Nanobody mutants against a PadR-family regulator

A tryptophan on a β-strand is the landmark of this site, which also takes in a glycine-rich loop, several basic side chains and a helical patch bearing tyrosines. The target is a transcription regulator PadR N-terminal domain-containing protein from Actinomycetes, and the binder is a nanobody.

Target sequence: MTEKPRFPASWQRAVLPLLLLDQLAAGPAHGYAIAKALESRGFDPFKGATLYPALAKLESSGAVSTTWEEGQGGPGRKVYELTSSGRAELADHKRLFSDFAKLAGS

Starting nanobody: EVQLVESGGGLVQPGGSLTLSCAASGSLSDMVSLAWYRQAPGKKRELVAGIIGESDTKYMDSVKGRFTISRDNAKNSVYLQMNSLRAEDTAVYYCAATEWEDIENFEYWGQGTLVTVSS

Modelled complex:
């Protein structure tokens, strides 16, 4: 159980798109896996209702793509994958975030 | 937490129709995926129909064109309209919900409602 977030919740929500891109750089994943991986890294738990609108924006901008993973005997789950555009955005935004942090913290 | 209670099951002749309802306690609007599963005696539980978000739906092949899943967040309810029923549709039908885009792993389940299709 978390006594106190390490970082303000508003900061985590603001950088969520970057966190999603970064997590998908490790490979395709469905939303639950993404959320649990972020939680295991020490971020606050993200609800599906927060996570999926952010993923949808990345999809609409072309940074991620989706496929259905087939389950046994029928439909399975939606899987997100980073596109080449998304990889470029990730690299660029990581550099921008580093610069931002230096500026805001100086 | 969401609790789910199914209703509307019963005995129906082949070719008939039934509407299954699933009432939710708590807010259904926080659930991203909703589904109906069914389990016939001695068989594995199988996905019948699923809905993701507002409009993405999935159906098992044998029910496409005959069954329609829908949600009504204002009434905190999920529905399954079943038309052109066949003997092989006989099963206990379960309502399921989750906050994730995953129609194979659901957090919340109802107790089930029996549908029997027999002449």
């Amino acid at each position: 159980m978390t006594e106190k977030p390490r970082f303000p919740a508003s900061w985590q929500r603001a950088v969520l798109p970057l966190l999603l891109l970064d997590q998908l750089a490790a490979g395709p994943a469905h939303g639950y896996a993404i959320a649990k991986a972020l939680e295991s890294r020490g971020f606050d738990p993200f609800k599906g209702a927060t996570l999926y609108p952010a993923l949808a924006k990345l999809e609409s901008s072309g940074a991620v793509s989706t496929t259905w993973e087939e389950g046994q005997g029928g439909p399975g789950r939606k899987v997100y994958e980073l596109t080449s555009s998304g990889r470029a955005e990730l690299a660029d935004h990581k550099r921008l975030f580093s610069d931002f942090a230096k500026l805001a913290g100086s | 937490e969401v609790q789910l209670v199914e209703s509307g099951g019963g005995l129906v002749q082949p070719g008939g129709s039934l509407t299954l309802s699933c009432a939710a306690s708590g807010s259904l609007s926080d659930m991203v995926s909703l589904a109906w599963y069914r389990q016939a005696p001695g068989k594995k539980r199988e996905l019948v129909a699923g809905i993701i978000g507002e409009s993405d739906t999935k159906y098992m092949d044998s029910v496409k064109g005959r069954f329609t899943i829908s949600r009504d967040n204002a009434k905190n309810s999920v529905y399954l309209q079943m038309n052109s029923l066949r003997a092989e549709d006989t099963a206990v039908y379960y309502c399921a919900a989750t906050e994730w885009e995953d129609i194979e792993n659901f957090e919340y389940w109802g107790q089930g409602t029996l549908v029997t299709v027999s002449s």

Every structure here is predicted, and every binding outcome is computed from those models rather than measured. Numbering runs sequentially along each chain and follows no antibody scheme.

At the start, the nanobody's CDR3 spans the site, with Trp100 against the helices, Glu101 between the target's Tyr52 and Lys78, and Ile103 on the target's Trp68 and Pro75. CDR1, CDR2 and the framework add contacts, including a salt bridge from Asp56 to the target's Lys78. Each mutant is made from the running best, initially this design, and compared with it.

E101T, in CDR3, is predicted to bind worse. Glu101 packs against the target's Tyr52 and Lys78 and hydrogen bonds to its Tyr80, with a backbone hydrogen bond to Tyr52 as well. The mutant cannot be placed reliably on the target, but threonine is probably too short to reach as far, and it lacks a charge to complement the lysine. Glu101 stays.

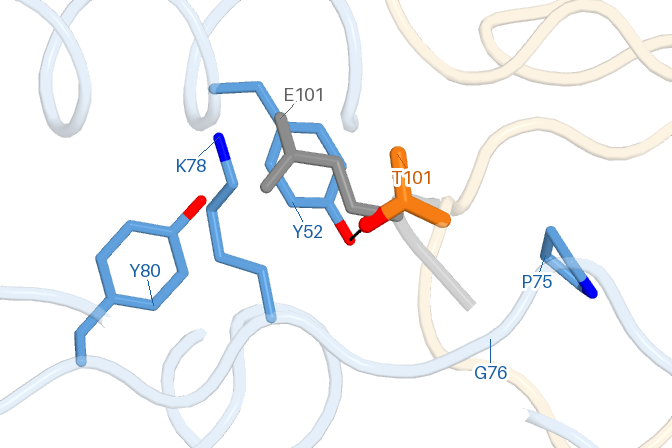
E101T with the old side chain in gray, the new one in orange, and the target's Tyr52, Lys78, Tyr80 and nearby residues in blue. Only one of the repeated predictions is pictured each time, with dashes for its possible hydrogen bonds; only those that persist from model to model count as bonds in the text.

I52A, in CDR2, ranks about the same as the running best. Alanine rests against the target's Trp68 as isoleucine does, and the binder's Asp56 now meets that ring too. The full bulk of isoleucine seems unnecessary here, though the mutation is not carried forward.

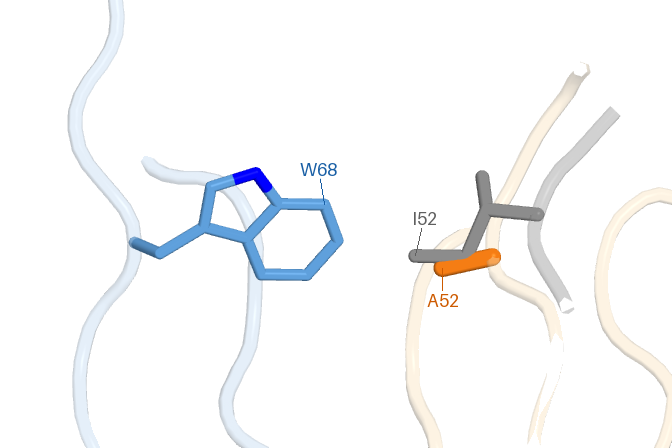
I52A beside the target's Trp68.

With V32F, in CDR1, predicted binding is weaker. The binder's Val32 lies against the target's Tyr52. Phenylalanine could in principle stack with a tyrosine, but the model finds no dependable arrangement, which may mean the space fits a small branched side chain and not a ring. Valine is retained.

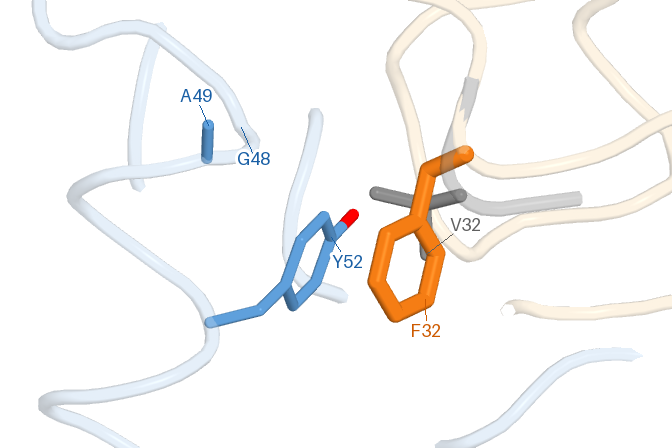
V32F near the target's Gly48, Ala49 and Tyr52.

The CDR3 double mutant W100L/E101L ranks lower and is set aside. Trp100 covers the target's Gly31, Tyr32, Ala35, Lys47, Gly48 and Tyr52, while Glu101 supplies the hydrogen bond to its Tyr80. Leucines offer neither a broad ring nor a polar tip. Their placement is uncertain, and the loss cannot be divided between the two mutations.

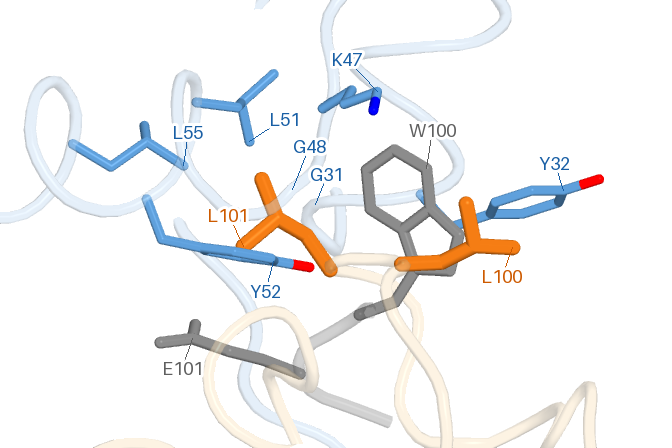
W100L/E101L laid onto the earlier design's pose, among target residues including Tyr32, Gly48 and Tyr52.

W100S underperforms in silico. Here only the tryptophan facing the helices changes, and the complex is no longer modelled with confidence. The target's Gly31 and Gly48 have no side chains, leaving backbone that a flat indole can lie against. A small, polar serine would likely leave that surface bare, and Trp100 remains.

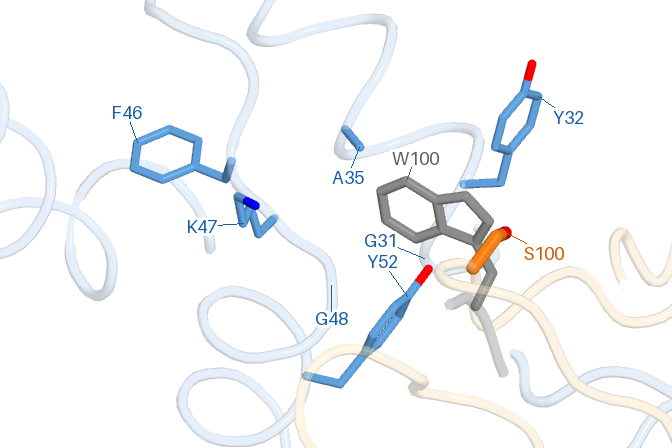
W100S facing the target's Gly31, Tyr32, Ala35, Gly48 and their neighbours.

I103Y, further along CDR3, ranks higher and becomes the running best. Like isoleucine, tyrosine lies on the target's Trp68 and Pro75 and forms a main-chain hydrogen bond with its Gly76. Packing against that glycine drops away, as does the contact between the binder's Trp100 and the target's Lys47. An aromatic ring is a plausible partner for tryptophan and proline, but the contacts alone do not explain the gain.

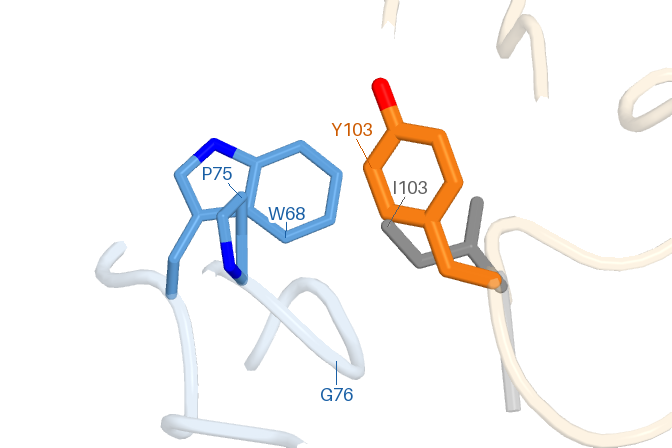
I103Y with the target's Trp68, Pro75 and Gly76.

E101R/Y103L is predicted to bind far worse, so the running best stands. No trustworthy pose emerges. Arginine would bring a positive charge toward the target's Lys78, where glutamate offers a negative one, and leucine removes the ring from the target's Trp68 and Pro75. Charge repulsion is a reasonable suspect, although neither mutation is tested alone.

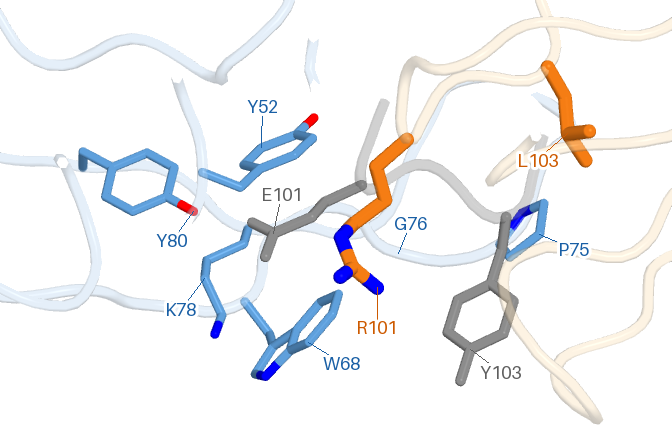
E101R/Y103L amid the target's Tyr52, Trp68, Pro75, Lys78 and Tyr80.

D30I/D102S, spanning CDR1 and CDR3, ranks worse and is dropped. Asp30 only grazes the target's Ala49, whereas Asp102 packs against its Arg77 and forms a salt bridge with it. The mutant's contacts are unresolved. Removing two acids beside a site rich in basic residues may be the cost, with the share of each unknown.

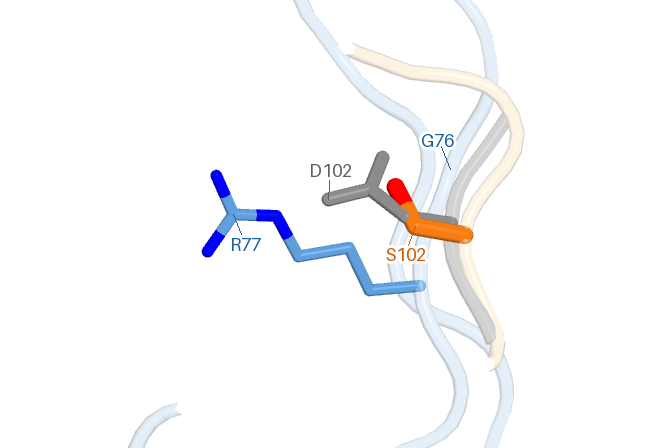
The D102S mutation next to the target's Gly76 and Arg77.

N105Q, in CDR3, leaves predicted binding essentially unchanged. Asn105 brushes the target's Arg77, and glutamine makes no consistent contact at all. The binder's Glu101 gains a main-chain hydrogen bond with the target's Lys78, to no evident benefit. Position 105 looks peripheral and stays asparagine.

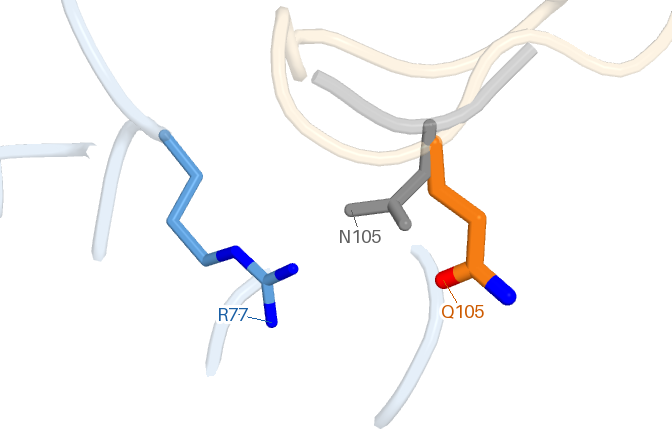
N105Q alongside the target's Arg77.

Y103T ranks about level with the running best, which keeps its tyrosine. Threonine gives up the target's Trp68 but holds Pro75 and the main-chain bond to Gly76, adding another hydrogen bond to that glycine's backbone. The binder's Tyr37, Leu47 and Ile52 also pick up the target's Gly73, Gly74 and Pro75, respectively. Closer engagement of this loop may offset the lost ring, so an aromatic residue is not the only option.

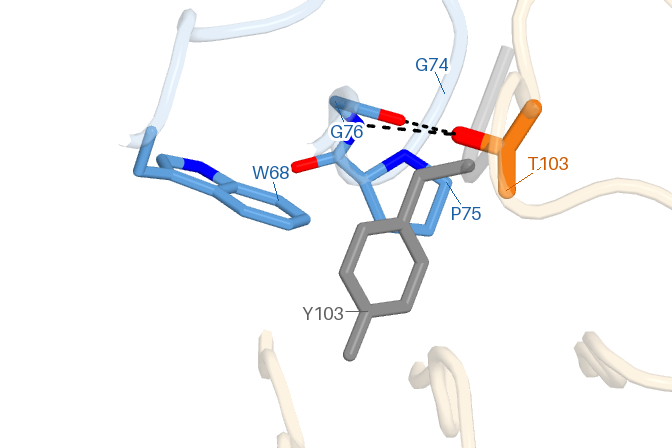
Y103T against the target's Trp68, Gly74, Pro75 and Gly76.

Predicted binding is far weaker with W100M. The tryptophan's packing across the target's Gly31, Tyr32, Ala35, Gly48 and Tyr52 gives way to a complex the model cannot settle. Methionine is hydrophobic but slim and flexible, which suggests that this patch needs the area and rigidity of the indole as well. Trp100 is kept.

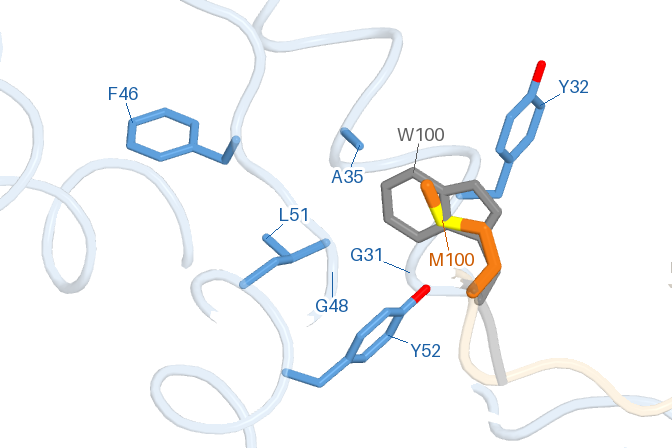
W100M among target residues including Gly31, Tyr32, Phe46 and Tyr52.

K58H/E104S, in CDR2 and CDR3, ranks far higher, and both mutations are carried forward. In the running best, Lys58 merely skims the target's Gly73 to Pro75, whereas histidine packs against its Trp68. Glu104 contacts the target's Gly71 and hydrogen bonds to the backbone of Gln72, while serine just brushes Gly76. The binder's Glu101 gains a main-chain bond with the target's Lys78, and Asp102 loses its salt bridge to the target's Arg77. The new ring contact or an easier seating of CDR3 could be responsible, but the two mutations are not separated.

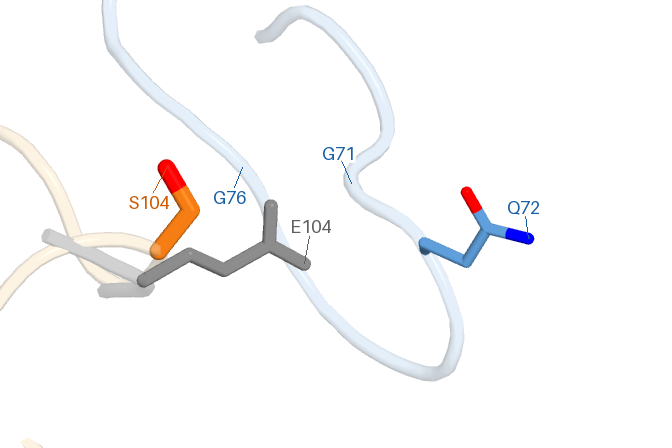
The E104S mutation by the target's Gly71, Gln72 and Gly76.

E101I/Y103I underperforms by a wide margin in silico and is not kept. Ile101 still touches the target's Tyr52 but loses the packing on Lys78 and the hydrogen bonds to Tyr52, Lys78 and Tyr80. Ile103 retains the target's Trp68 and Pro75 without the bond to Gly76, and the binder's Glu99 leaves the target's Lys47. Since Ile103 makes that bond in the starting design, its loss may reflect a wider shift of CDR3.

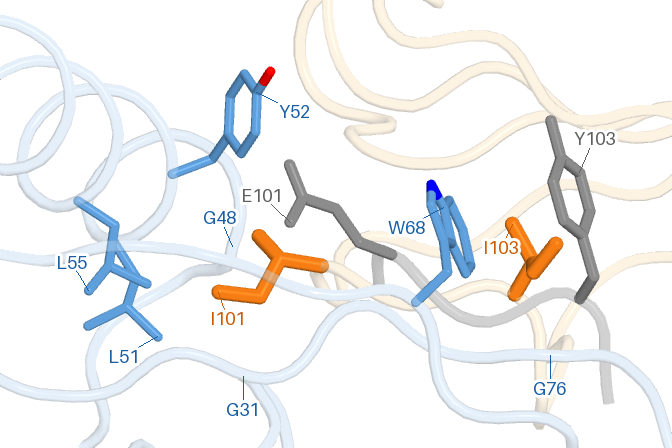
E101I/Y103I with target residues including Leu51, Tyr52, Trp68 and Gly76.

Y103P ranks far lower. Proline keeps contact with the target's Pro75 but loses Trp68 and the main-chain bond to Gly76. Further away, the binder's Glu99 stops packing against the target's Lys47 and Gly48, and Trp100 against the target's Gly31. Proline has no amide hydrogen to donate and restricts the backbone, so it probably both breaks the pairing and distorts the loop. Tyr103 remains.

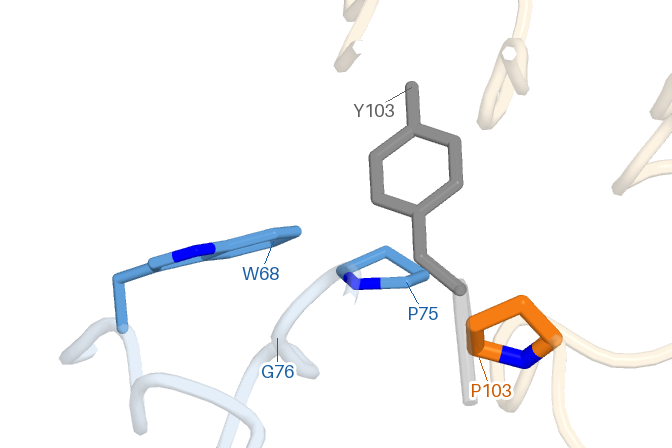
Y103P opposite the target's Trp68, Pro75 and Gly76.

S29L/E99S, in CDR1 and CDR3, is predicted to bind better and becomes the running best. Ser29 has no stable target contact, while leucine lightly touches the target's Ala49. Glu99 lies against the target's Lys47 and Gly48 and hydrogen bonds to the latter's backbone, whereas serine only grazes Gly48 and Ala49. The target's Tyr52 gains the binder's Ile52 but loses Trp100 and the backbone bond with Glu101, and Trp100 now reaches the target's Leu51. A smaller residue at 99 may let the loops resettle, though these mixed changes single out neither mutation.

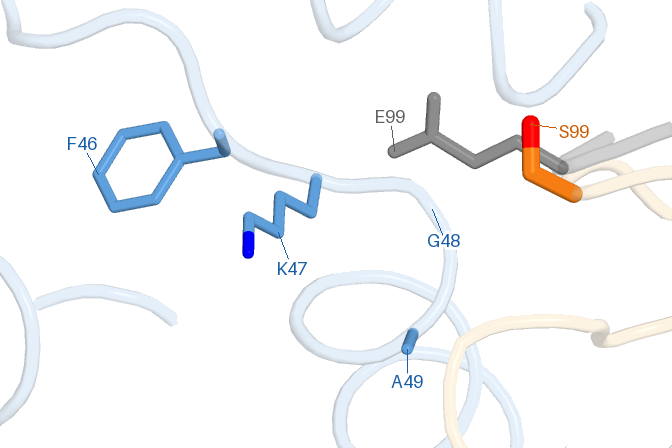
The E99S mutation near the target's Phe46, Lys47, Gly48 and Ala49.

For D30Y/D102Y, predicted binding is much weaker, and both aspartates stay. In the running best, Asp30 forms a salt bridge with the target's Lys47 and Asp102 rests against its Arg77. The tyrosines cannot be positioned with confidence. As with D30I/D102S, lost charge complementarity is a likely contributor, perhaps compounded here by bulk.

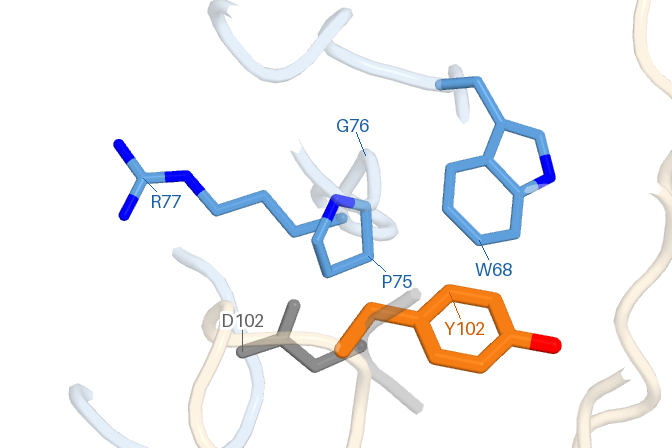
The D102Y mutation with the target's Trp68, Pro75, Gly76 and Arg77.

W100L/S104G ranks far worse and is discarded. Trp100 sits on the target's Gly31, Tyr32, Ala35, Gly48 and Leu51, while Ser104 makes only glancing contact with its Gly76 and Arg77. The mutant's binding mode is unclear. Losing the indole would fit the earlier results at 100, but added flexibility from glycine cannot be excluded.

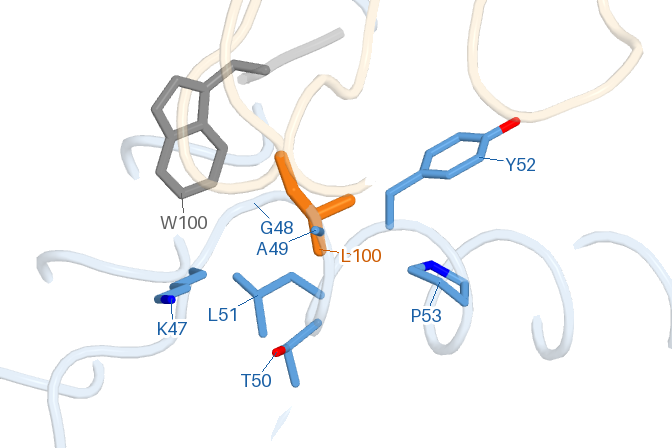
The W100L mutation laid onto the earlier design's pose, beside the target's Lys47 to Pro53.

I52V outperforms the running best in silico and is adopted. Valine meets the target's Tyr52 and Trp68 just as isoleucine does, while the binder's Trp100 loses the target's Leu51. The contacts offer no clear reason for the gain. Valine may simply fit the space between the rings better, although the still smaller alanine is neutral in the starting design.

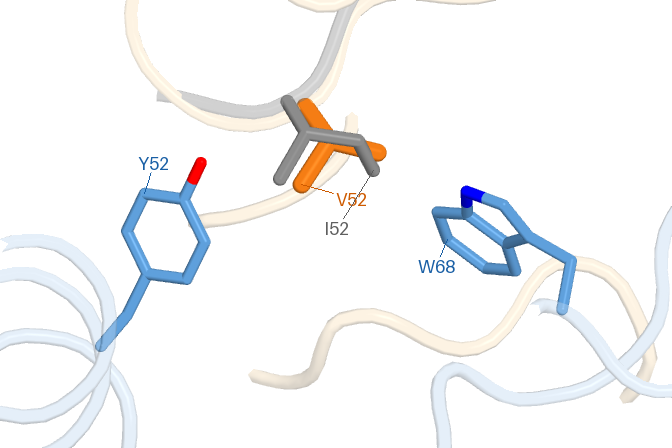
I52V with the target's Tyr52 and Trp68.

This mutant is the best overall. It carries S29L/I52V/K58H/E99S/I103Y/E104S, ranks far higher than the start and has a confidently predicted interface.

Final nanobody: EVQLVESGGGLVQPGGSLTLSCAASGSLLDMVSLAWYRQAPGKKRELVAGIVGESDTHYMDSVKGRFTISRDNAKNSVYLQMNSLRAEDTAVYYCAATSWEDYSNFEYWGQGTLVTVSS

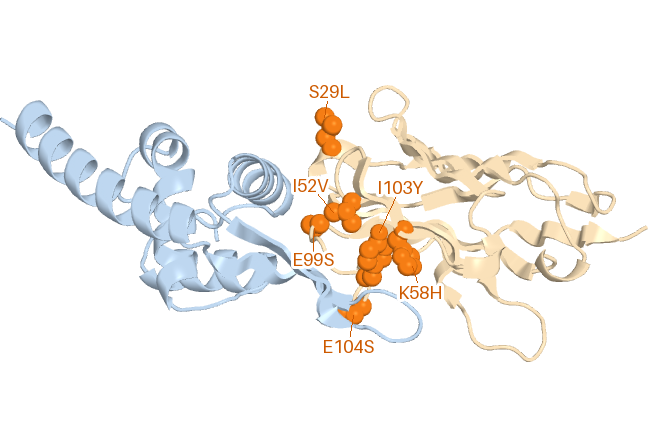
The whole final complex, with the target in pale blue, the binder in pale orange and the side chains that differ from the start as orange spheres.

Against this target, the predictions favor an interface carried by CDR3. Position 100 wants tryptophan, spread over the target's Gly31, Tyr32, Ala35 and Gly48. Position 101 wants glutamate, which pairs its backbone with the target's Lys78 and hydrogen bonds to its Tyr80. Position 103 wants a residue that lies on the target's Pro75 and keeps the main-chain bond to its Gly76, with tyrosine and threonine serving about equally.

Around that core, the predictions favor compact valines at 32 and 52 against the target's Tyr52 and, for 52, its Trp68. The binder's Asp30, Asp56 and Asp102 face the target's Lys47, Lys78 and Arg77, although Asp56 is never varied and the other two change only together. His58 with Ser104, and Leu29 with Ser99, are favored as pairs, each including a change from glutamate to serine beside the core of CDR3.

The changes to avoid are smaller side chains at 100, proline at 103, phenylalanine at 32 and the joint loss of the acids at 30 and 102. Threonine at 101 is also disfavored, and every mutant with a hydrophobic or positive residue there is predicted to bind worse.